Target, an Archease domain-containing protein from the Parcubacteria group: MKDGYDITEGVRGFRLRVWGRDERELFSRALLGLAAVMRPDVAPSSGKAVRVRVHIRGDNWAETLLNFLRHAAFECEMQGAVFSAMDIIELGPNEIECELVGKTVERFEEEIDHIHCLSEGIRKTPERLEVELRAAVL

Starting minibinder: DLDEFLKILNQLADEMYTLFRKLFRKARKGGNKPAIELIKKLYKESLNELFELFTELFEERDFRRRFDRRRRR

This is the structural model for those sequences.
Amino acid sequence: MKDGYDITEGVRGFRLRVWGRDERELFSRALLGLAAVMRPDVAPSSGKAVRVRVHIRGDNWAETLLNFLRHAAFECEMQGAVFSAMDIIELGPNEIECELVGKTVERFEEEIDHIHCLSEGIRKTPERLEVELRAAVL
Amino acid sequence: DLDEFLKILNQLADEMYTLFRKLFRKARKGGNKPAIELIKKLYKESLNELFELFTELFEERDFRRRFDRRRRR
């Protein structure tokens, strides 16, 4: 509840439930949850700061989120870093432009293989937006 | 059909992530630094081109939907 995501270990992967009051919070907390799957004990001072500008597009809010997370996971591998935060430049149902903010790491605890949406897209309740994802790991 | 093309492009994007991640991991395992850098460059260029095509098709779909809505009302 306080962190805006919940991680549950599942069959060959992790279930990542994410919530936020709006899409900005949802995307930010999804990124944070993904980072926690990859390296749950990242120490803030142990690596070098890394920033990477990204621009991701999709067919709708849920597909844009999935494309974003897939790219962010791959960017972590390409940079040897964990990106747990971002500065959002543009966000809409068909795009996110941002600067990913992270730190280099020596290794990942988990490497992401696939990310799927388990829910039927992003769900809206009176209190919040929610999405349920599965992060399959290697 | 434009909606079908967009559906195929979503599938292609997912397959591109998968393919380039596999290529990257093989190059990393082999310690091939020039290949690693080339794969990163090609992935980002290809993804950008694919997503620019998304943008063009969204604009075409929006135009057709407004046109069709007018005729069907």

All structures and binding effects described here were computed, not measured.

## Variant 1: L47K

Leu47, in the binder's second helix, grazed the target's Ile56 and His71. The swap to lysine ranked worse, and the starting design remained the parent. Lys47 only brushed His71, while binder Phe51 shifted from Ile56 to His55 and binder Arg61 lost its salt bridge to Asp59. A charge probably suited the greasy neighborhood of Ile56 poorly.

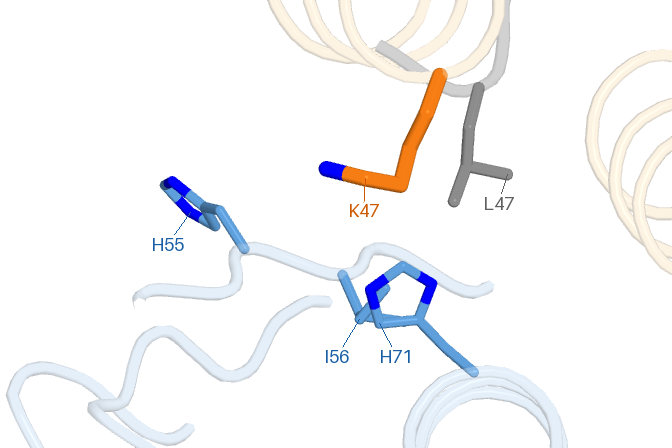
L47K near target His55, Ile56 and His71, with the old side chain gray, the new one orange and target residues blue. The close-ups each come from a single predicted structure, whose polar contacts are dashed; the description keeps to bonds found in a majority of the models.

## Variant 2: D14E

In the first helix, Asp14 lay against the target's Arg70 and formed a salt bridge with it. Predicted affinity rose with glutamate, and this variant became the parent. The contacts were unchanged, though the extra methylene may have let the carboxylate meet the arginine more comfortably.

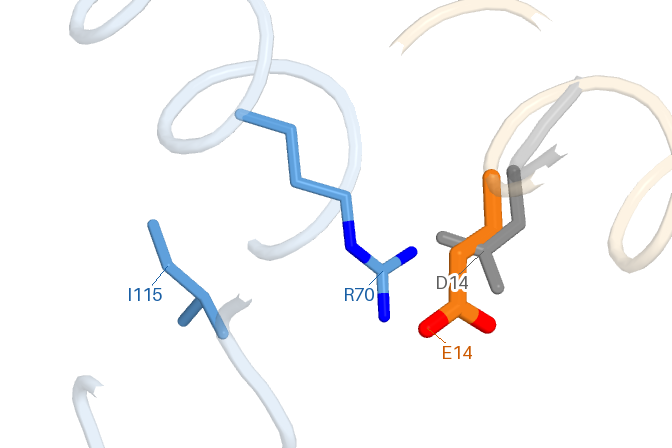
D14E beside target Arg70 and Ile115.

## Variant 3: K44Y

Lys44 of the second helix had no lasting contact with the target. The tyrosine variant outperformed the parent in silico and replaced it. Tyr44 hydrogen-bonded to target Glu75 and leaned on Met78. A ring tipped with a hydroxyl likely suited a spot where an acid adjoins a nonpolar side chain.

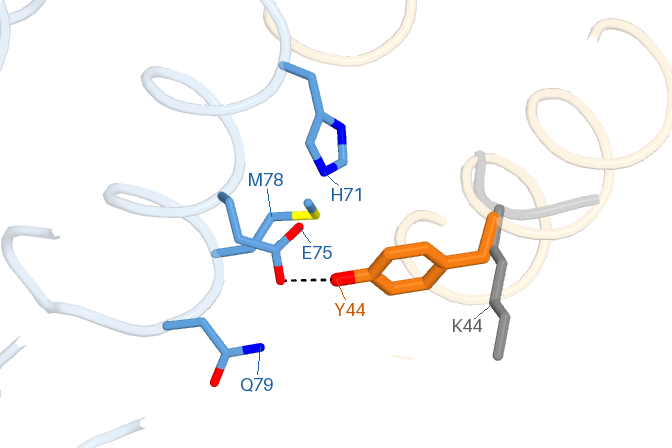
K44Y among target His71, Glu75, Met78 and Gln79.

## Variant 4: N10K

Asn10, early in the first helix, rested against the target's Glu63. With lysine there, predicted binding was weaker, so the swap was dropped. Lys10 reached target Asp59 and formed a salt bridge, which made the loss hard to explain from contacts. An exposed ion pair may barely repay the cost of shedding water and fixing a flexible chain.

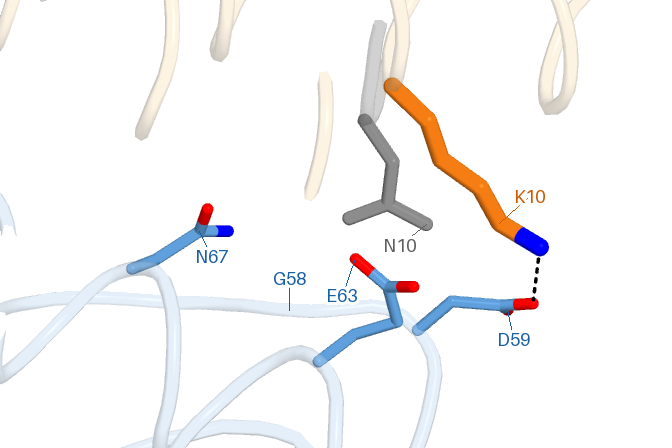
N10K with target Gly58, Asp59, Glu63 and Asn67.

## Variant 5: E14K

This swap reversed the charge of first-helix Glu14, the salt-bridge partner of target Arg70. It scored below the parent, and glutamate stayed. Lys14 still touched Arg70 but placed one positive charge beside another, so repulsion had probably replaced attraction.

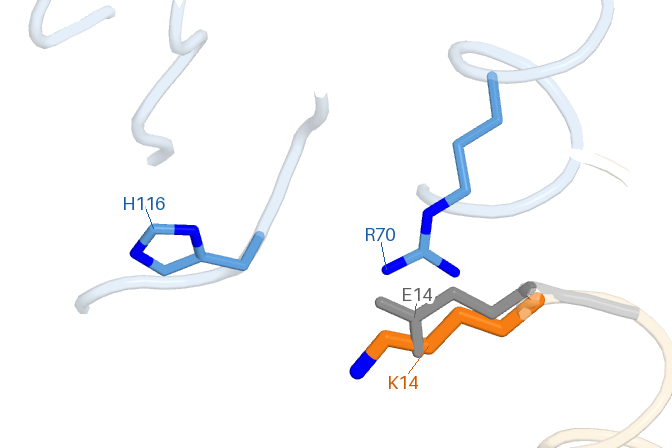
E14K near target Arg70 and His116.

## Variant 6: Y17W, R21T, F54P, E59P

In the first helix, Tyr17 contacted target Asn67, Arg70 and His71 and hydrogen-bonded to the Asn67 backbone. Arg21 touched Phe74, paired with Glu77 and bonded to the Ile112 backbone. In the second helix, Phe54 covered target Arg57 and Gly58, while Glu59 made no regular contact.

Predicted affinity fell sharply, and the set was discarded. The binder shifted, with Trp17 lying against Arg70, Phe74 and His114, Thr21 only skimming Phe74, and neither proline engaging the target. Prolines disrupt helical hydrogen bonding and threonine lacks arginine's reach, so either could have contributed.

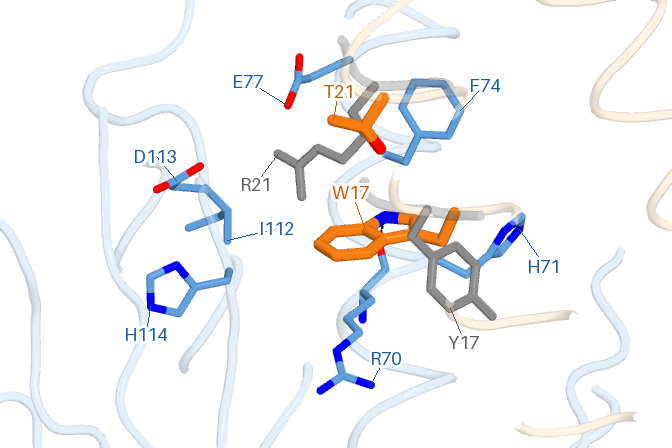
Y17W and R21T with target Arg70, His71, Phe74, Glu77 and Ile112 through His114.

## Variant 7: F20L

Phe20, in the first helix, sat against the target's Phe74. Leucine ranked far worse and was not kept. It hardly reached Phe74, and binder Glu14 left Arg70 for Asn67 and His71. The larger aromatic side chain apparently helped hold the helix in place, which hydrophobicity alone could not do.

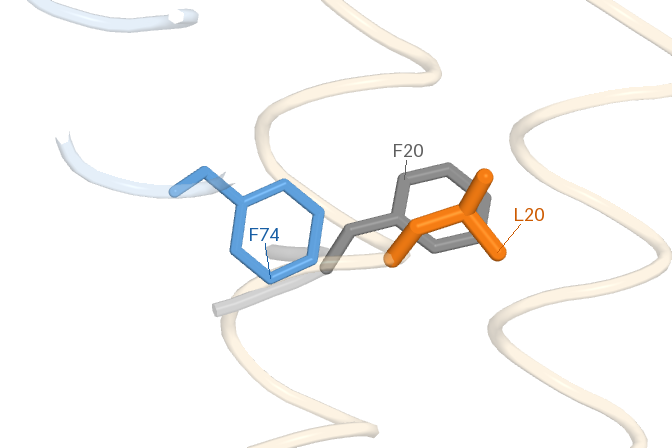
F20L next to target Phe74.

## Variant 8: Y17W, P34E, F51M, F54Y

First-helix Tyr17 lay along target Asn67, Arg70 and His71. In the second helix, Pro34 had no target partner, Phe51 touched His55 and Arg57, and Phe54 touched Arg57 and Gly58. This combination scored above the parent, and all four swaps were carried forward.

Trp17 kept the same neighbors without tyrosine's backbone hydrogen bond, Met51 settled against Ile56 and Arg57, and Tyr54 added a hydrogen bond to Asn67. Glu34 stayed clear of the target. Binder Arg21 gave up its bonds to Glu77 and Ile112 for one to the Asp113 backbone. A broader ring, a flexible methionine and a new hydroxyl were all plausible benefits, but this variant could not separate them.

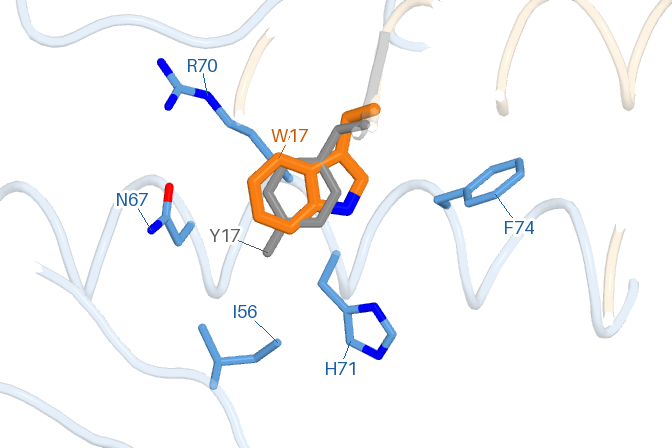
Y17W among target Ile56, Asn67, Arg70, His71 and Phe74.

## Variant 9: R21P, F24H, R28F, Y43Q

On the first helix, Arg21 touched target Phe74 and the Asp113 backbone, Phe24 covered Phe74, Glu77 and Met78, and Arg28 paired with Glu111. Second-helix Tyr43 contacted His71, Phe74 and Met78. The variant underperformed badly in silico and was set aside. No reliable binding arrangement emerged, so new contacts could not be read. A mid-helix proline and more polar residues facing Phe74 and Met78 were likely liabilities.

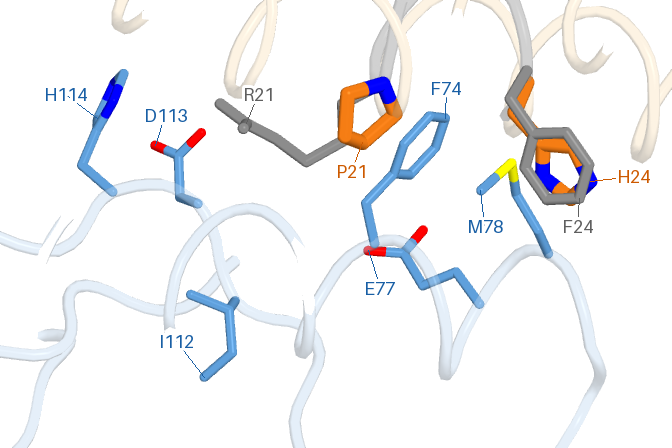
R21P and F24H, laid onto the parent's pose, near target Phe74, Glu77, Met78 and Ile112 through His114.

## Variant 10: F20R, R21A, L47A, F58L

Phe20 and Arg21 of the first helix both met target Phe74, with Arg21 also bonding to the Asp113 backbone. In the second helix, Leu47 touched Ile56, and Phe58 spanned Gly58, Asp59 and Asn94. Predicted binding was much weaker, and the parent stood.

Arg20 scarcely met Phe74, Ala21 kept that contact without the hydrogen bond, Ala47 lost touch with the target, and Leu58 retained only Asn94. Losing Phe20 was a reasonable suspect given F20L, though the interface had thinned at every swapped position.

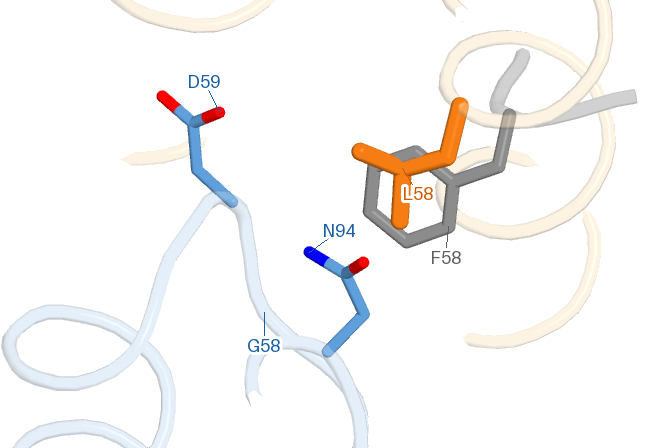
F58L beside target Gly58, Asp59 and Asn94.

## Variant 11: T18E

Thr18 of the first helix made glancing contact with target His114. Glutamate left predicted affinity essentially unchanged and was not adopted. Glu18 found no stable partner, suggesting that this position contributed little.

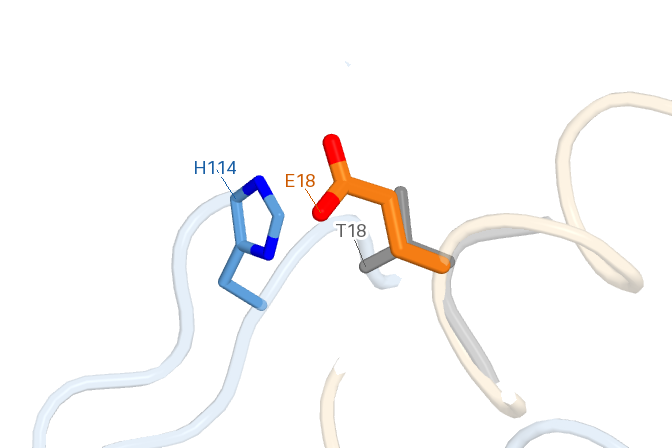
T18E near target His114.

## Variant 12: M51F

Second-helix Met51, which lay against target Ile56 and Arg57, was returned to phenylalanine. The reversion ranked worse, so methionine remained. Phe51 added contact with His55, but binder Trp17 moved from Asn67 and His71 toward His114, and Tyr44 lost its close fit against Glu75. The rigid ring may have seated the binder less well, which supported a share for methionine in the gain of variant 8.

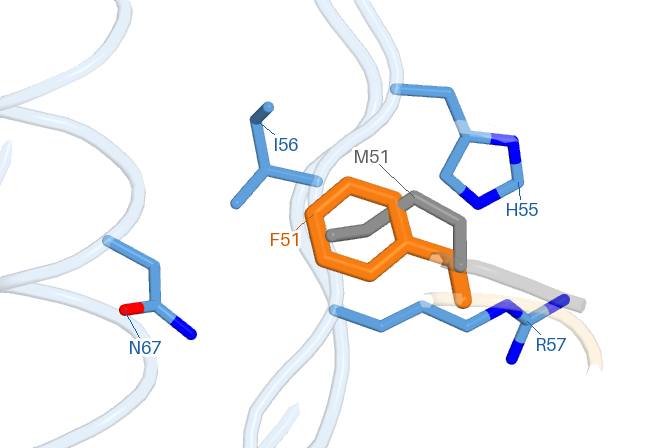
M51F along target His55, Ile56, Arg57 and Asn67.

## Variant 13: E14I, W17H, M51Q, T55W

In the first helix, Glu14 paired with target Arg70, and Trp17 covered Asn67, Arg70 and His71. In the second, Met51 touched Ile56 and Arg57, and Thr55 hydrogen-bonded to Arg57. Together the swaps scored below the parent, and none was retained.

Ile14 had no target contact, and His17 met Arg70 and Phe74. Gln51 bonded to the backbone of His55 and Arg57, while Trp55 rested on Arg57 and Asn94. These additions perhaps failed to offset the loss of the Arg70 salt bridge, the nonpolar contacts with Ile56 and binder Tyr54's bond to Asn67.

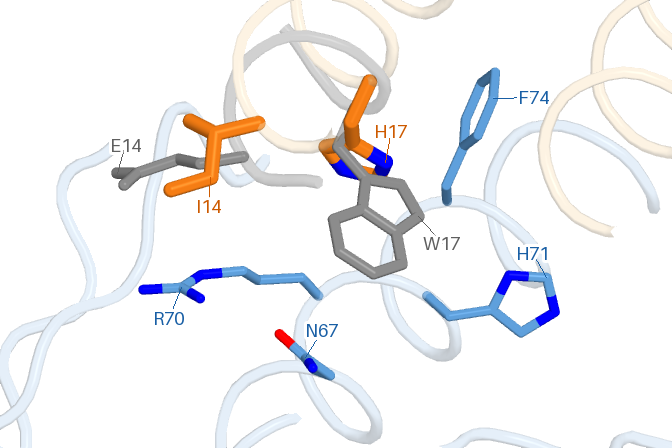
W17H and E14I with target Asn67, Arg70, His71 and Phe74.

## Variant 14: F58H

Phe58, late in the second helix, lay across the target's loop residues Gly58, Asp59 and Asn94. Histidine ranked level with the parent, which was kept. His58 touched only Asn94, so full coverage of these polar loops seemed dispensable.

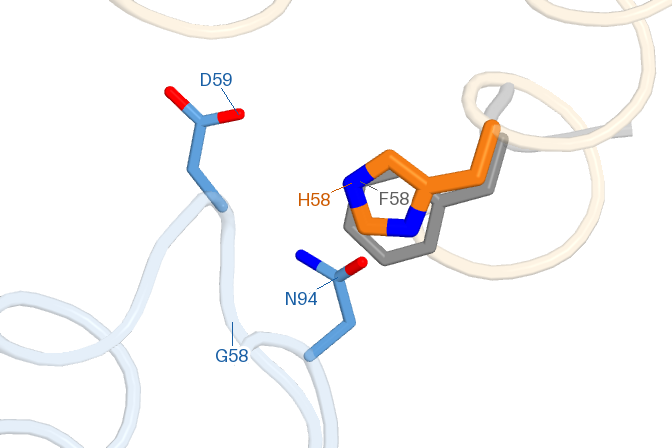
F58H facing target Gly58, Asp59 and Asn94.

## Variant 15: L6M, K40R, Y43L, F58W

First-helix Leu6 touched target Asp59. On the second helix, Lys40 met the side chain and backbone of Met78, Tyr43 contacted His71, Phe74 and Met78, and Phe58 covered Gly58, Asp59 and Asn94. Predicted affinity fell steeply, and the swaps were abandoned. The binder could not be placed on the target with confidence. As in variant 9, position 43 had lost its ring, a possible cause that was not tested alone.

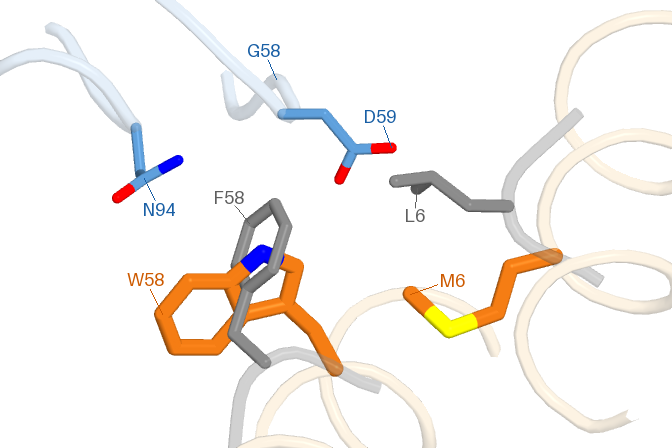
F58W and L6M near target Gly58, Asp59 and Asn94.

## Variant 16: R28L

Arg28, toward the end of the first helix, formed a salt bridge with target Glu111. With leucine, predicted binding was about as strong as before, and the parent was unchanged. Leu28 made no lasting contact, and binder Arg25 also let go of Glu111, while binder Arg61 gained a hydrogen bond to Asn94. The ion pairs at this edge were probably worth little, or easily compensated.

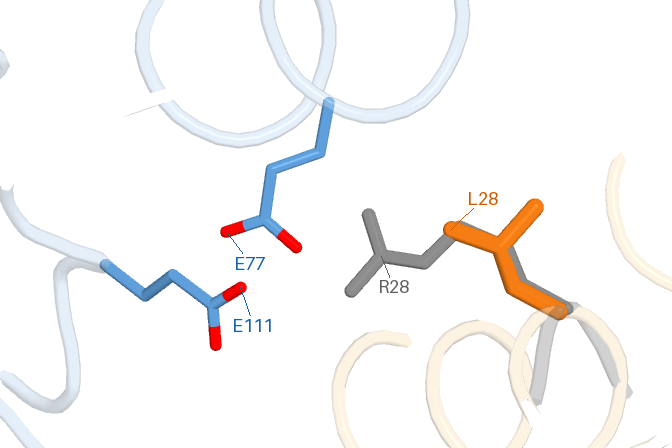
R28L near target Glu77 and Glu111.

## Variant 17: N10M

In the current parent, first-helix Asn10 only grazed target Asp59. Methionine underperformed in silico and was left out. Met10 pressed against Asp59, while binder Trp17 lost Asn67 and His71, and Arg25 lost Glu111. Both lysine and methionine had now reached Asp59 and lowered the ranking, hinting that a long side chain here was unwelcome regardless of charge.

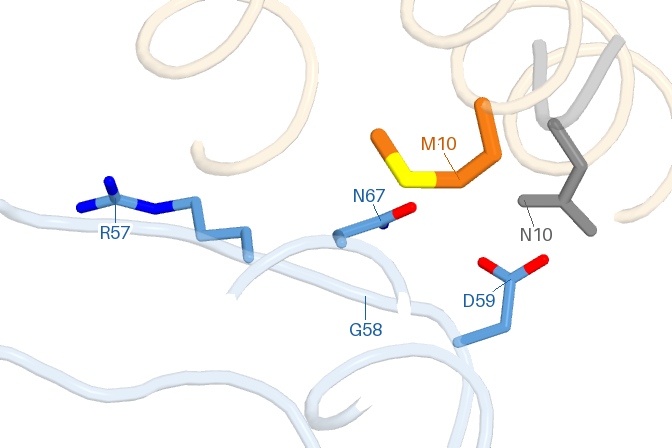
N10M with target Arg57, Gly58, Asp59 and Asn67.

## Variant 18: W17Y, Y43T, M51E, T55E

First-helix Trp17 lay against target Asn67, Arg70 and His71. Along the second helix, Tyr43 covered His71, Phe74 and Met78, Met51 touched Ile56 and Arg57, and Thr55 bonded to Arg57. The variant scored far below the parent and went no further.

The binder moved on the target, and its Glu14 lost Arg70. Tyr17 now met His71 and Phe74, Thr43 reached only Met78, and Glu55 made just faint contacts. Glu51 bonded to His55 and formed a salt bridge with Arg57, which probably could not make up for the lost packing, though no swap could be singled out.

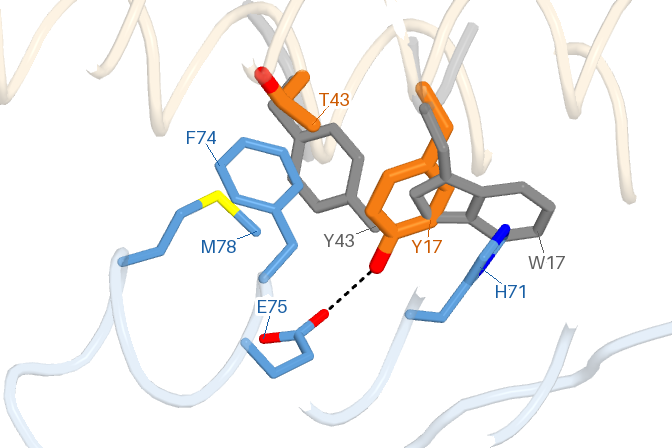
W17Y and Y43T, with the old binder laid onto the new pose, near target His71, Phe74, Glu75 and Met78.

## Variant 19: Y43F

This swap removed the hydroxyl from second-helix Tyr43, which hydrogen-bonded to target His71 and nestled against His71, Phe74 and Met78. Predicted affinity held steady, and tyrosine was retained. Phe43 kept the same packing without the hydrogen bond, while binder Trp17 gained one to His71. The ring thus appeared to matter more than its hydroxyl.

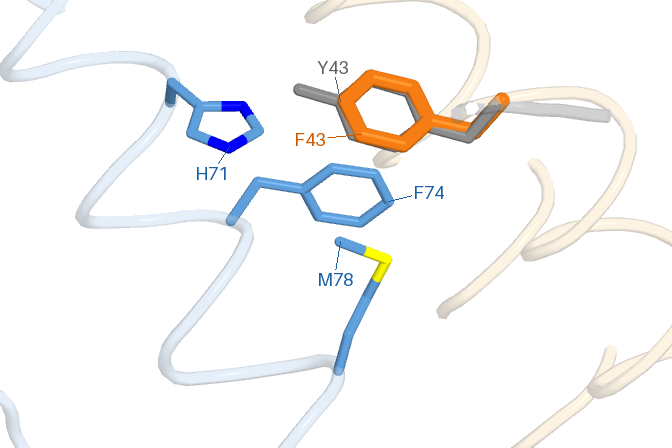
Y43F against target His71, Phe74 and Met78.

## The final design and what the target favors

The best design was variant 8, carrying D14E, Y17W, P34E, K44Y, F51M and F54Y. It ranked far better than the start, and its interface was predicted with confidence.

Final sequence: DLDEFLKILNQLAEEMWTLFRKLFRKARKGGNKEAIELIKKLYYESLNELMELYTELFEERDFRRRFDRRRRR

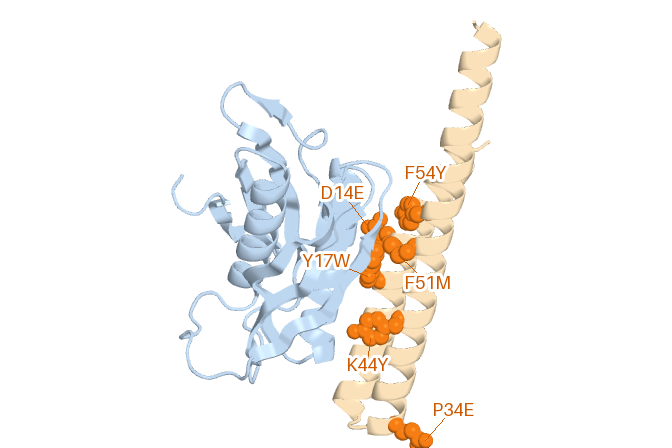
The whole final complex, with the target pale blue, the binder pale orange and side chains that differ from the start as orange spheres.

The predictions favored aromatic side chains around the target helix bearing His71, Phe74 and Met78. The clearest single-swap evidence supported phenylalanine at binder position 20 and tyrosine at 44, where the hydroxyl also reached Glu75. Position 43 accepted tyrosine or phenylalanine, and every variant lacking a ring there ranked far worse, always with other swaps present. Trp17 and Phe24 completed this surface but were never tested alone.

Beside that core, the predictions favored an acid at binder position 14, preferably glutamate, facing target Arg70. Near the target's Ile56 and Arg57, they preferred leucine to lysine at 47 and methionine to phenylalanine at 51. Binder Tyr54's bond to Asn67 and Arg21's reach to the target backbone were consistent with good rankings, although their individual worth remained uncertain. Positions 18, 28 and 58 each tolerated a swap.

The computed results argued against a positive charge at 14 or 47, long side chains at 10 and shrinking the central aromatics, and less directly against prolines within the helices. A new salt bridge was no guarantee of stronger predicted binding, and the best-ranked designs preserved the close packing around target Phe74 and Met78.